# Designing a minibinder against a NifU family protein

A cysteine sits in a loop at this binding site, just ahead of a serine and an isoleucine that begin a helix. It belongs to our target, a SUF system NifU family Fe-S cluster assembly protein from Mycoplasmatota. Every structure and every shift in binding described here comes from computation, and none has been checked by measurement.

The target sequence is: MSYFNDESMYREIIIDHTKNPRNIKKPNDDYKKAYLKNPSCGDEITLYVLYDEKENKVKDITYKVSGCSICCASASMMSELFIGKTKEEIDKIIQNFNNMVTGQEYDEDMLGDAISLKGVVNVPPRIKCATLGYKAFQKVIGDSHEM

The 64-residue binder starts as: QSLIDYLRSMPADELDRKLFRPFEAAFKEAYREARENGDEEGEEAVYRQQAIFLDLYFELFANQ

Predicted structure:
């Protein structure tokens, strides 16, 4: 009765994010952006991050993603996870997400809806699809240097 | 011996090339076609079929 199968629940979460991607909007010129493409499968994302320097927090994220359903759902979940977080909190989230999809110990409480992607650990060809948005975030932060 | 047992015997890279990629490409094309025709019921049906596919695909690996 109250027992949803964890796997059934995870599939519903993935499809919800595919059908109803979160935080889709038109960015203005204040957003920092980075583009990343997975060379092996052609999945690609342009990530836009509005960062609040005073509070050291991500104020907003939006994105344009083209790829498989895993890639698209992962980007949507990531956008919900990162808004309102500091860079330090996000670094921990990224570490835990990478641990989950590579079979290492991780903290489920840090991952929100992204826990629904835990099955990707068993599907090695798709791990890069699940991590593309997270790598794009690291690129946005890295590309904020002198170049 | 069932189709499931056959699929579970395939290497992950081969399953990706022969099953995941073609099905995801077919879903993308079906979704695009439904949107172009203004077929909202068709669009919803594609999402439901994709959900079923993902469920079956992940389960190929979950019991290994």
């Amino acid at each position: 009765m109250s027992y949803f199968n964890d796997e059934s629940m995870y599939r519903e979460i993935i499809i919800d994010h595919t059908k109803n991607p979160r935080n889709i909007k038109k960015p203005n010129d204040d957003y920092k952006k980075a583009y990343l493409k997975n060379p092996s499968c052609g999945d690609e994302i342009t990530l836009y991050v509005l960062y609040d320097e005073k509070e050291n927090k991500v104020k907003d994220i939006t994105y344009k993603v083209s790829g498989c359903s895993i890639c698209c759902a992962s980007a949507s979940m990531m956008s919900e996870l990162f808004i309102g977080k500091t860079k330090e909190e996000i670094d921990k989230i990224i570490q835990n997400f990478n641990n989950m999809v590579t079979g290492q110990e991780y903290d489920e409480d840090m991952l929100g809806d992204a826990i629904s992607l835990k099955g990707v650990v068993n599907v090695p060809p798709r791990i890069k699809c699940a991590t593309l948005g997270y790598k794009a975030f690291q690129k946005v932060i890295g590309d904020s240097h002198e170049m | 011996q069932s189709l499931i047992d056959y699929l579970r015997s395939m290497p992950a890279d081969e399953l990706d090339r022969k099953l995941f990629r073609p099905f995801e490409a077919a879903f993308k094309e079906a979704y695009r076609e439904a949107r172009e025709n203004g077929d909202e019921e068709g669009e919803e049906a594609v999402y439901r079929q994709q959900a079923i596919f993902l469920d079956l695909y992940f389960e190929l690996f979950a019991n290994q």

The binder faces the target with its second and third helices. Each round makes one or more substitutions in the template, meaning the best design so far.

1. Does Phe20Met weaken predicted binding? Yes, severely. Phe20, on the binder's second helix, rests against the target's Cys68, Ile70 and Arg126. With methionine there, the model finds no reliable placement for the binder. A flexible chain probably cannot replace the broad, rigid face of the ring.

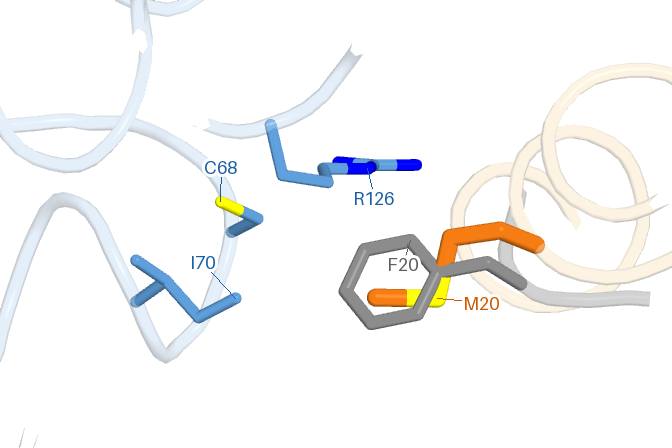
Phe20Met beside the target's Cys68, Ile70 and Arg126, with the old side chain in gray, the new one in orange and target residues in blue. These views use one predicted model apiece and draw its polar contacts as dashes; some don't hold up in repeat predictions, and the text doesn't count them.

2. Are Tyr47Phe, Gln50Trp and Ala62Val together a help, a hindrance or neither? A hindrance, by prediction. In the template, Tyr47 lies against the target's Thr18 and Lys19, Gln50 grazes Thr18 and Ser69, and Ala62 grazes Glu7. The variant's position is uncertain, so the blame cannot be divided.

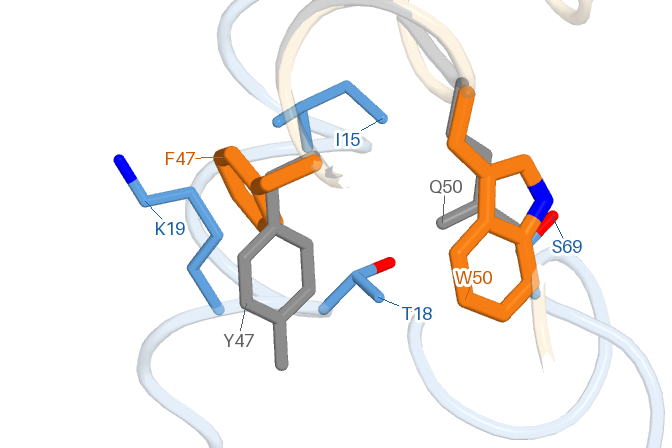
Tyr47Phe and Gln50Trp laid onto the earlier pose, near the target's Ile15, Thr18, Lys19 and Ser69.

3. How does Ala51Gly with Phe58Met fare against the template? It fares better in the model and becomes the new template. Both sit on the third helix. Gly51 gives up alanine's packing on the target's Ile15, which the binder's Tyr47 and Gln50 now reach. Met58 keeps phenylalanine's contact with Ile70, trades Val120 for Gly119 and gains a backbone hydrogen bond to Asn122. The helix may be settling more comfortably, but neither substitution is tested alone.

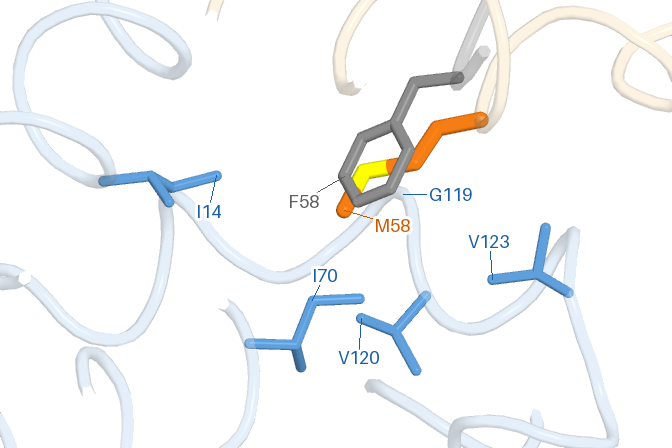
Phe58Met among the target's Ile14, Ile70, Gly119, Val120 and Val123.

4. How tightly does the variant with Arg21Pro and Glu24Asp bind? Far more weakly than the template, the model predicts, and with no dependable pose. Arg21 hydrogen-bonds to the backbone of the target's Ser40, and Glu24 to both the side chain and backbone of Ser69. Proline may disrupt the second helix, while the shorter aspartate may fall short of its partner.

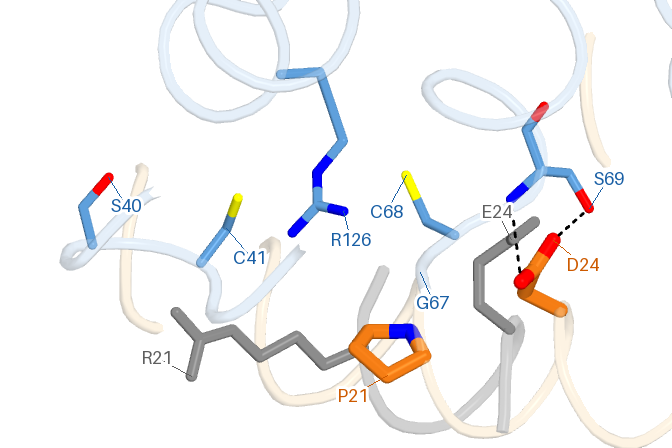
Arg21Pro and Glu24Asp near the target's Ser40, Cys68, Ser69 and Arg126.

5. Are Glu44Lys and Glu59Gln tolerated without loss of affinity? No, predicted affinity falls sharply. Glu44 forms a salt bridge with the target's Lys19, whereas Glu59 only brushes Glu7. The variant cannot be placed with confidence. Setting one lysine opposite another is the likelier culprit, though the pair is not separated.

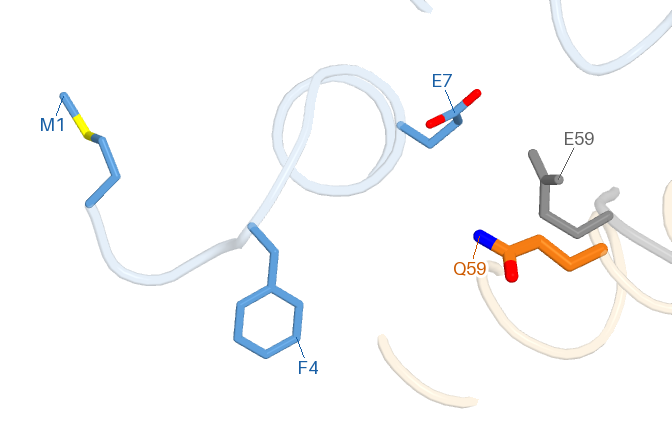
Glu59Gln near the target's Met1, Phe4 and Glu7.

6. After Leu54Phe and Met58Leu, does the binder attach better? No, it is predicted to attach much less well. Leu54 lightly touches the target's Ile14, Ile15 and Ser69, and Met58 lies against Ile70 and Gly119. No convincing complex emerges. Both replacements are hydrophobic, so shape may be the problem.

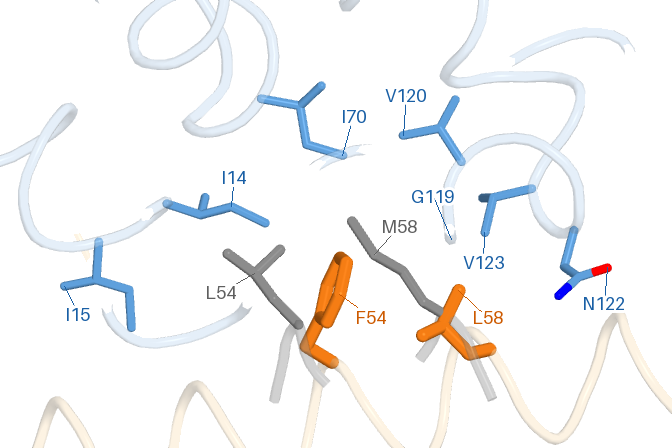
Leu54Phe and Met58Leu near the target's Ile14, Ile15, Ile70, Gly119 and Asn122.

7. Does Arg48Glu weaken binding? No, computed binding looks about the same, and the template keeps its arginine. Neither side chain makes lasting contact with the target, which probably explains why even a charge reversal matters so little.

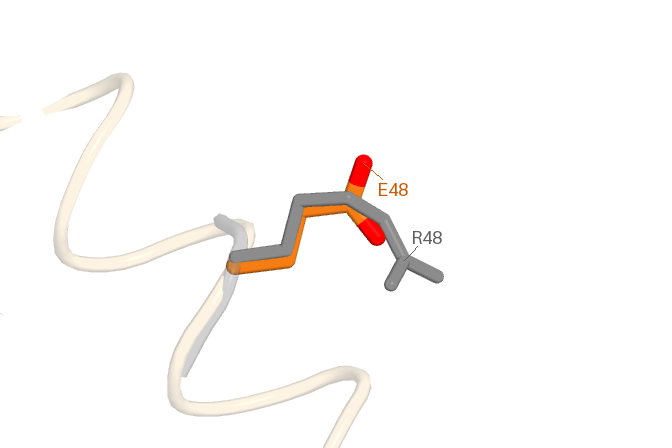
Arg48Glu, with no target residue close enough to be drawn.

8. What is the verdict on Phe20Trp, Glu44Gln and Ala62Gln? The model calls them a hindrance. Trp20 keeps phenylalanine's partners on the target, but Gln44 loses the salt bridge to Lys19 and Gln62 loses a faint touch on Asn122. Elsewhere, the binder's Tyr57 gains a hydrogen bond to Arg126 and Met58 slips off Ile70. The missing salt bridge is one plausible cause.

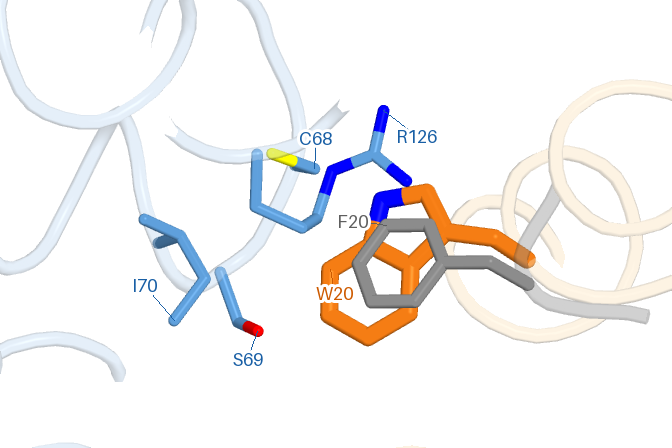
Phe20Trp beside the target's Cys68, Ser69, Ile70 and Arg126.

9. How does Glu44Asp with Gly51Ser fare? Far worse than the template in the prediction, which settles on no clear pose. Aspartate keeps the charge but may not reach the target's Lys19. Serine adds a polar side chain where Gly51 skims Arg11 and Ile15, and there may be little room for it.

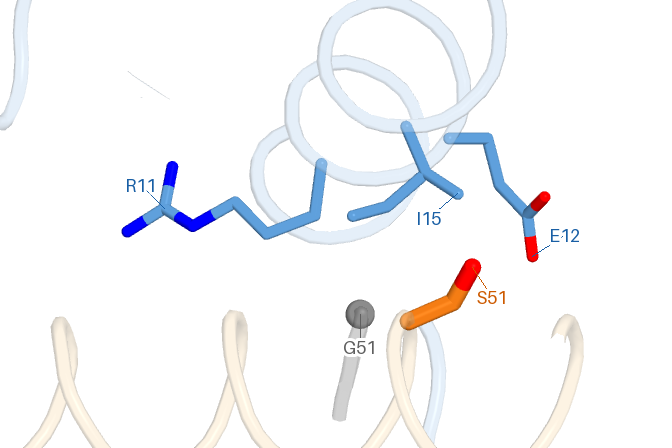
Gly51Ser near the target's Arg11, Glu12 and Ile15.

10. How does the variant with Asp16Leu and Ala62Leu compare in binding? It is expected to bind much more weakly. Asp16, on the second helix, leans on the target's Pro125 and pairs with Arg126, while Ala62, in the binder's tail, hardly meets Asn122. Leucine cannot make that salt bridge, which may be why the variant's placement is unresolved.

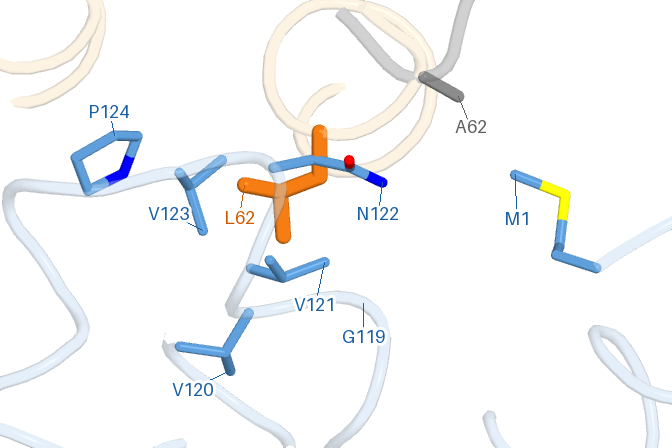
Ala62Leu laid onto the earlier pose, near the target's Met1 and the stretch from Gly119 to Pro124.

11. Is Leu54Gln tolerated? No, predicted affinity drops steeply, and the model loses its grip on the pose. Leu54 makes only light contact with the target's Ile14, Ile15 and Ser69, yet this single substitution is enough. A polar amide probably sits poorly among those isoleucines.

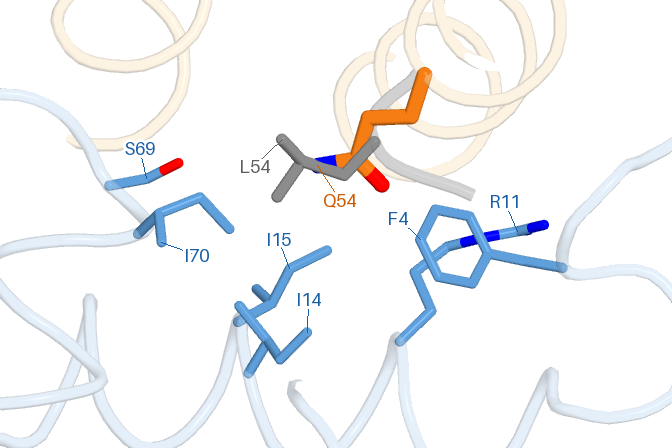
Leu54Gln near the target's Ile14, Ile15, Ser69 and Ile70.

12. Does the binder attach better after Asp55Met? Yes, according to the model, and Met55 joins the template. Asp55, on the third helix, forms a salt bridge with the target's Arg11 but also sits near the like-charged Glu7. Methionine instead lies along Glu7, Tyr10 and Arg11. Broader packing and relief from repulsion seem to outweigh the lost bridge. Nearby, the binder's Tyr47 and Gln50 shift from Ile15 to Thr18 and Ser69, and Arg48 pairs with the target's Glu12.

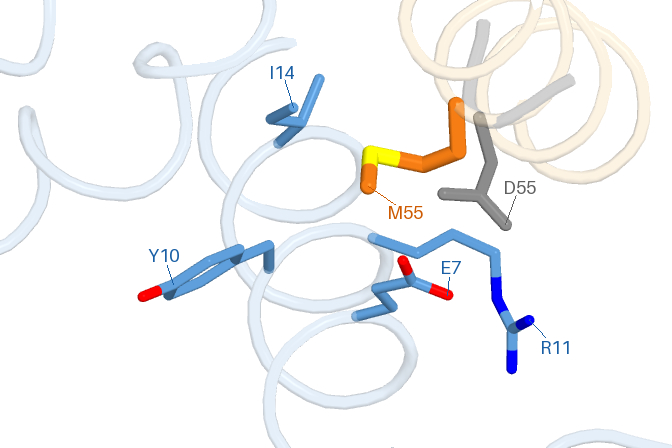
Asp55Met beside the target's Glu7, Tyr10, Arg11 and Ile14.

13. Does Glu44Ile weaken predicted binding? Yes, it does. Glu44 both rests on the target's Lys19 and forms a salt bridge with it, while isoleucine scarcely reaches it. This lone substitution supports what rounds 5, 8 and 9 suggest: the position seems to need both the charge and the length of glutamate.

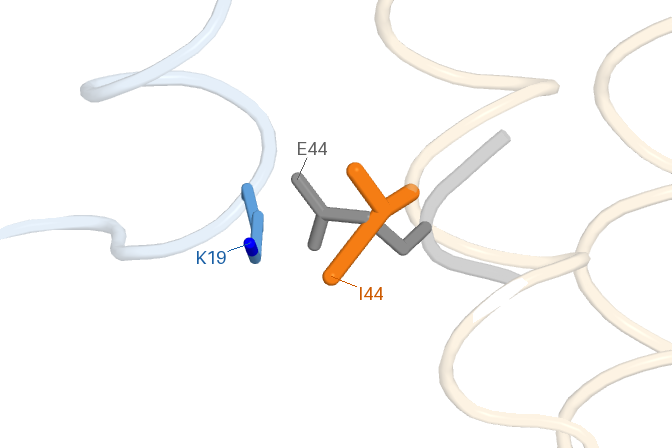
Glu44Ile opposite the target's Lys19.

14. Do Arg21Gln and Phe61His help or hinder? They are predicted to help, and both are carried forward. Arg21 holds a positive charge near the target's Arg126, and neutral glutamine removes it. His61 grazes Asn122 just as phenylalanine does. Reduced repulsion is the natural reading, although the histidine could contribute.

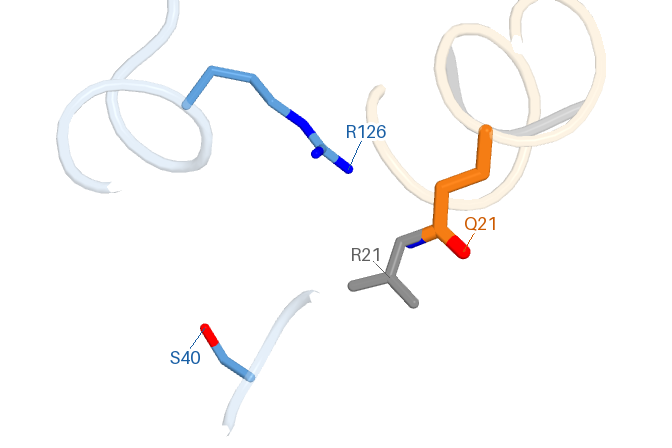
Arg21Gln near the target's Ser40 and Arg126.

15. How does Leu54Arg fare against the template? Far worse in the model, with no trustworthy pose. In this template Leu54 nestles against the target's Ile70. Arginine brings a long, charged side chain to a hydrophobic spot, and the result echoes round 11.

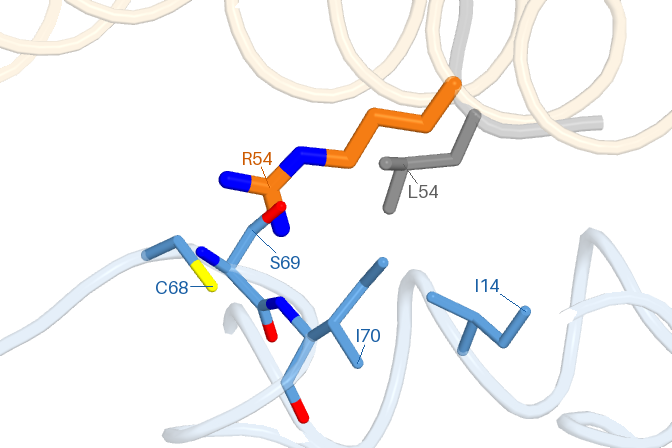
Leu54Arg laid onto the earlier pose, near the target's Ile14, Cys68, Ser69 and Ile70.

16. How well does the variant with Gln21Leu, Gly51Leu and Leu54Asn bind? Much more weakly, by prediction, and its placement is in doubt. Gln21 only brushes the target's Arg126. Leucine may crowd Arg11 and Ile15 where Gly51 leaves space, and asparagine puts another polar group in place of Leu54 on Ile70. Either could account for the loss.

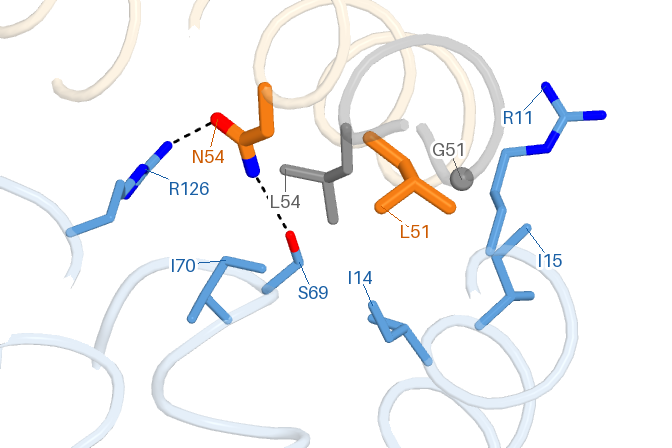
Gly51Leu and Leu54Asn near the target's Arg11, Ile14, Ile15 and Ile70.

17. Are Ile52Glu and His61Thr tolerated without loss of affinity? No, computed affinity falls. Both old residues touch the target only faintly, whereas Glu52 presses on Arg11 and Thr61 contacts Asn122 and hydrogen-bonds to its backbone. These look like gains, so the contacts do not explain the result.

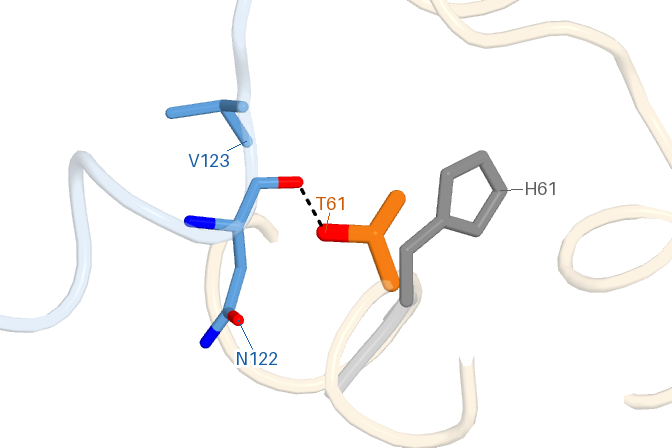
His61Thr beside the target's Asn122 and Val123.

18. After Ala12Asp, Tyr47Leu and Ile52Gln, does the binder attach better? Yes, the model says it does, and all three are kept. Asp12 extends alanine's contact with the target's Pro125 to Pro124. Leu47 covers Thr18 and Lys19 as tyrosine does, and Gln52, like isoleucine, just grazes Arg11. The binder's Gln50 gains a hydrogen bond to Ser69, while Arg48 loses its salt bridge. No single substitution can claim the credit.

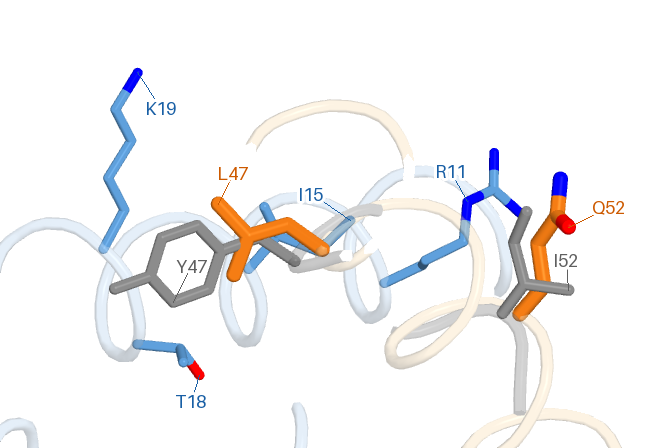
Tyr47Leu and Ile52Gln near the target's Arg11, Ile15, Thr18 and Lys19.

The best design overall comes from round 18 and carries the substitutions of rounds 3, 12, 14 and 18. Its modelled interface is confident, and it is predicted to bind far better than the starting design.

Its sequence is: QSLIDYLRSMPDDELDRKLFQPFEAAFKEAYREARENGDEEGEEAVLRQQGQFLMLYMELHANQ

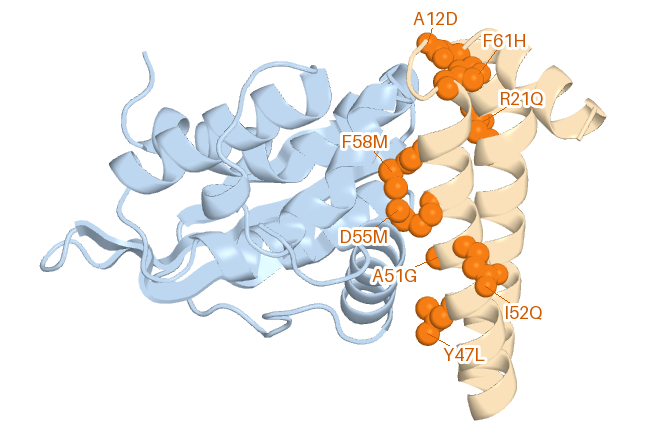
The whole final complex, with the target in pale blue, the binder in pale orange and the side chains that differ from the start as orange spheres.

So what does this target want? The predictions favor a hydrophobic center, with the binder's Phe20 against the target's Cys68, Ile70 and Arg126, and Leu54 against Ile70. They also favor Met55 along the target's Glu7, Tyr10 and Arg11. The binder's Met58 at Gly119 and Val120, Leu47 at Thr18 and Lys19, and tiny Gly51 all fit, though each arrives with other substitutions.

Around that center, the predictions favor acidic side chains at polar partners: the binder's Glu44 for Lys19, Asp16 for Arg126 and Glu24 for Ser69. Only Glu44 is tested alone. In the final model, the binder's Gln50 and Lys28 add hydrogen bonds to Ser69 and the backbone of Gly67, while Asp12 meets Pro124 and Pro125, and Tyr57 meets Val123.

The clearest things to avoid on the binder are polar or charged residues at position 54, methionine in place of the ring at 20 and loss of glutamate at 44. More tentatively, the predictions favor keeping position 51 small and keeping like charges away from the target's Glu7, Lys19 and Arg126.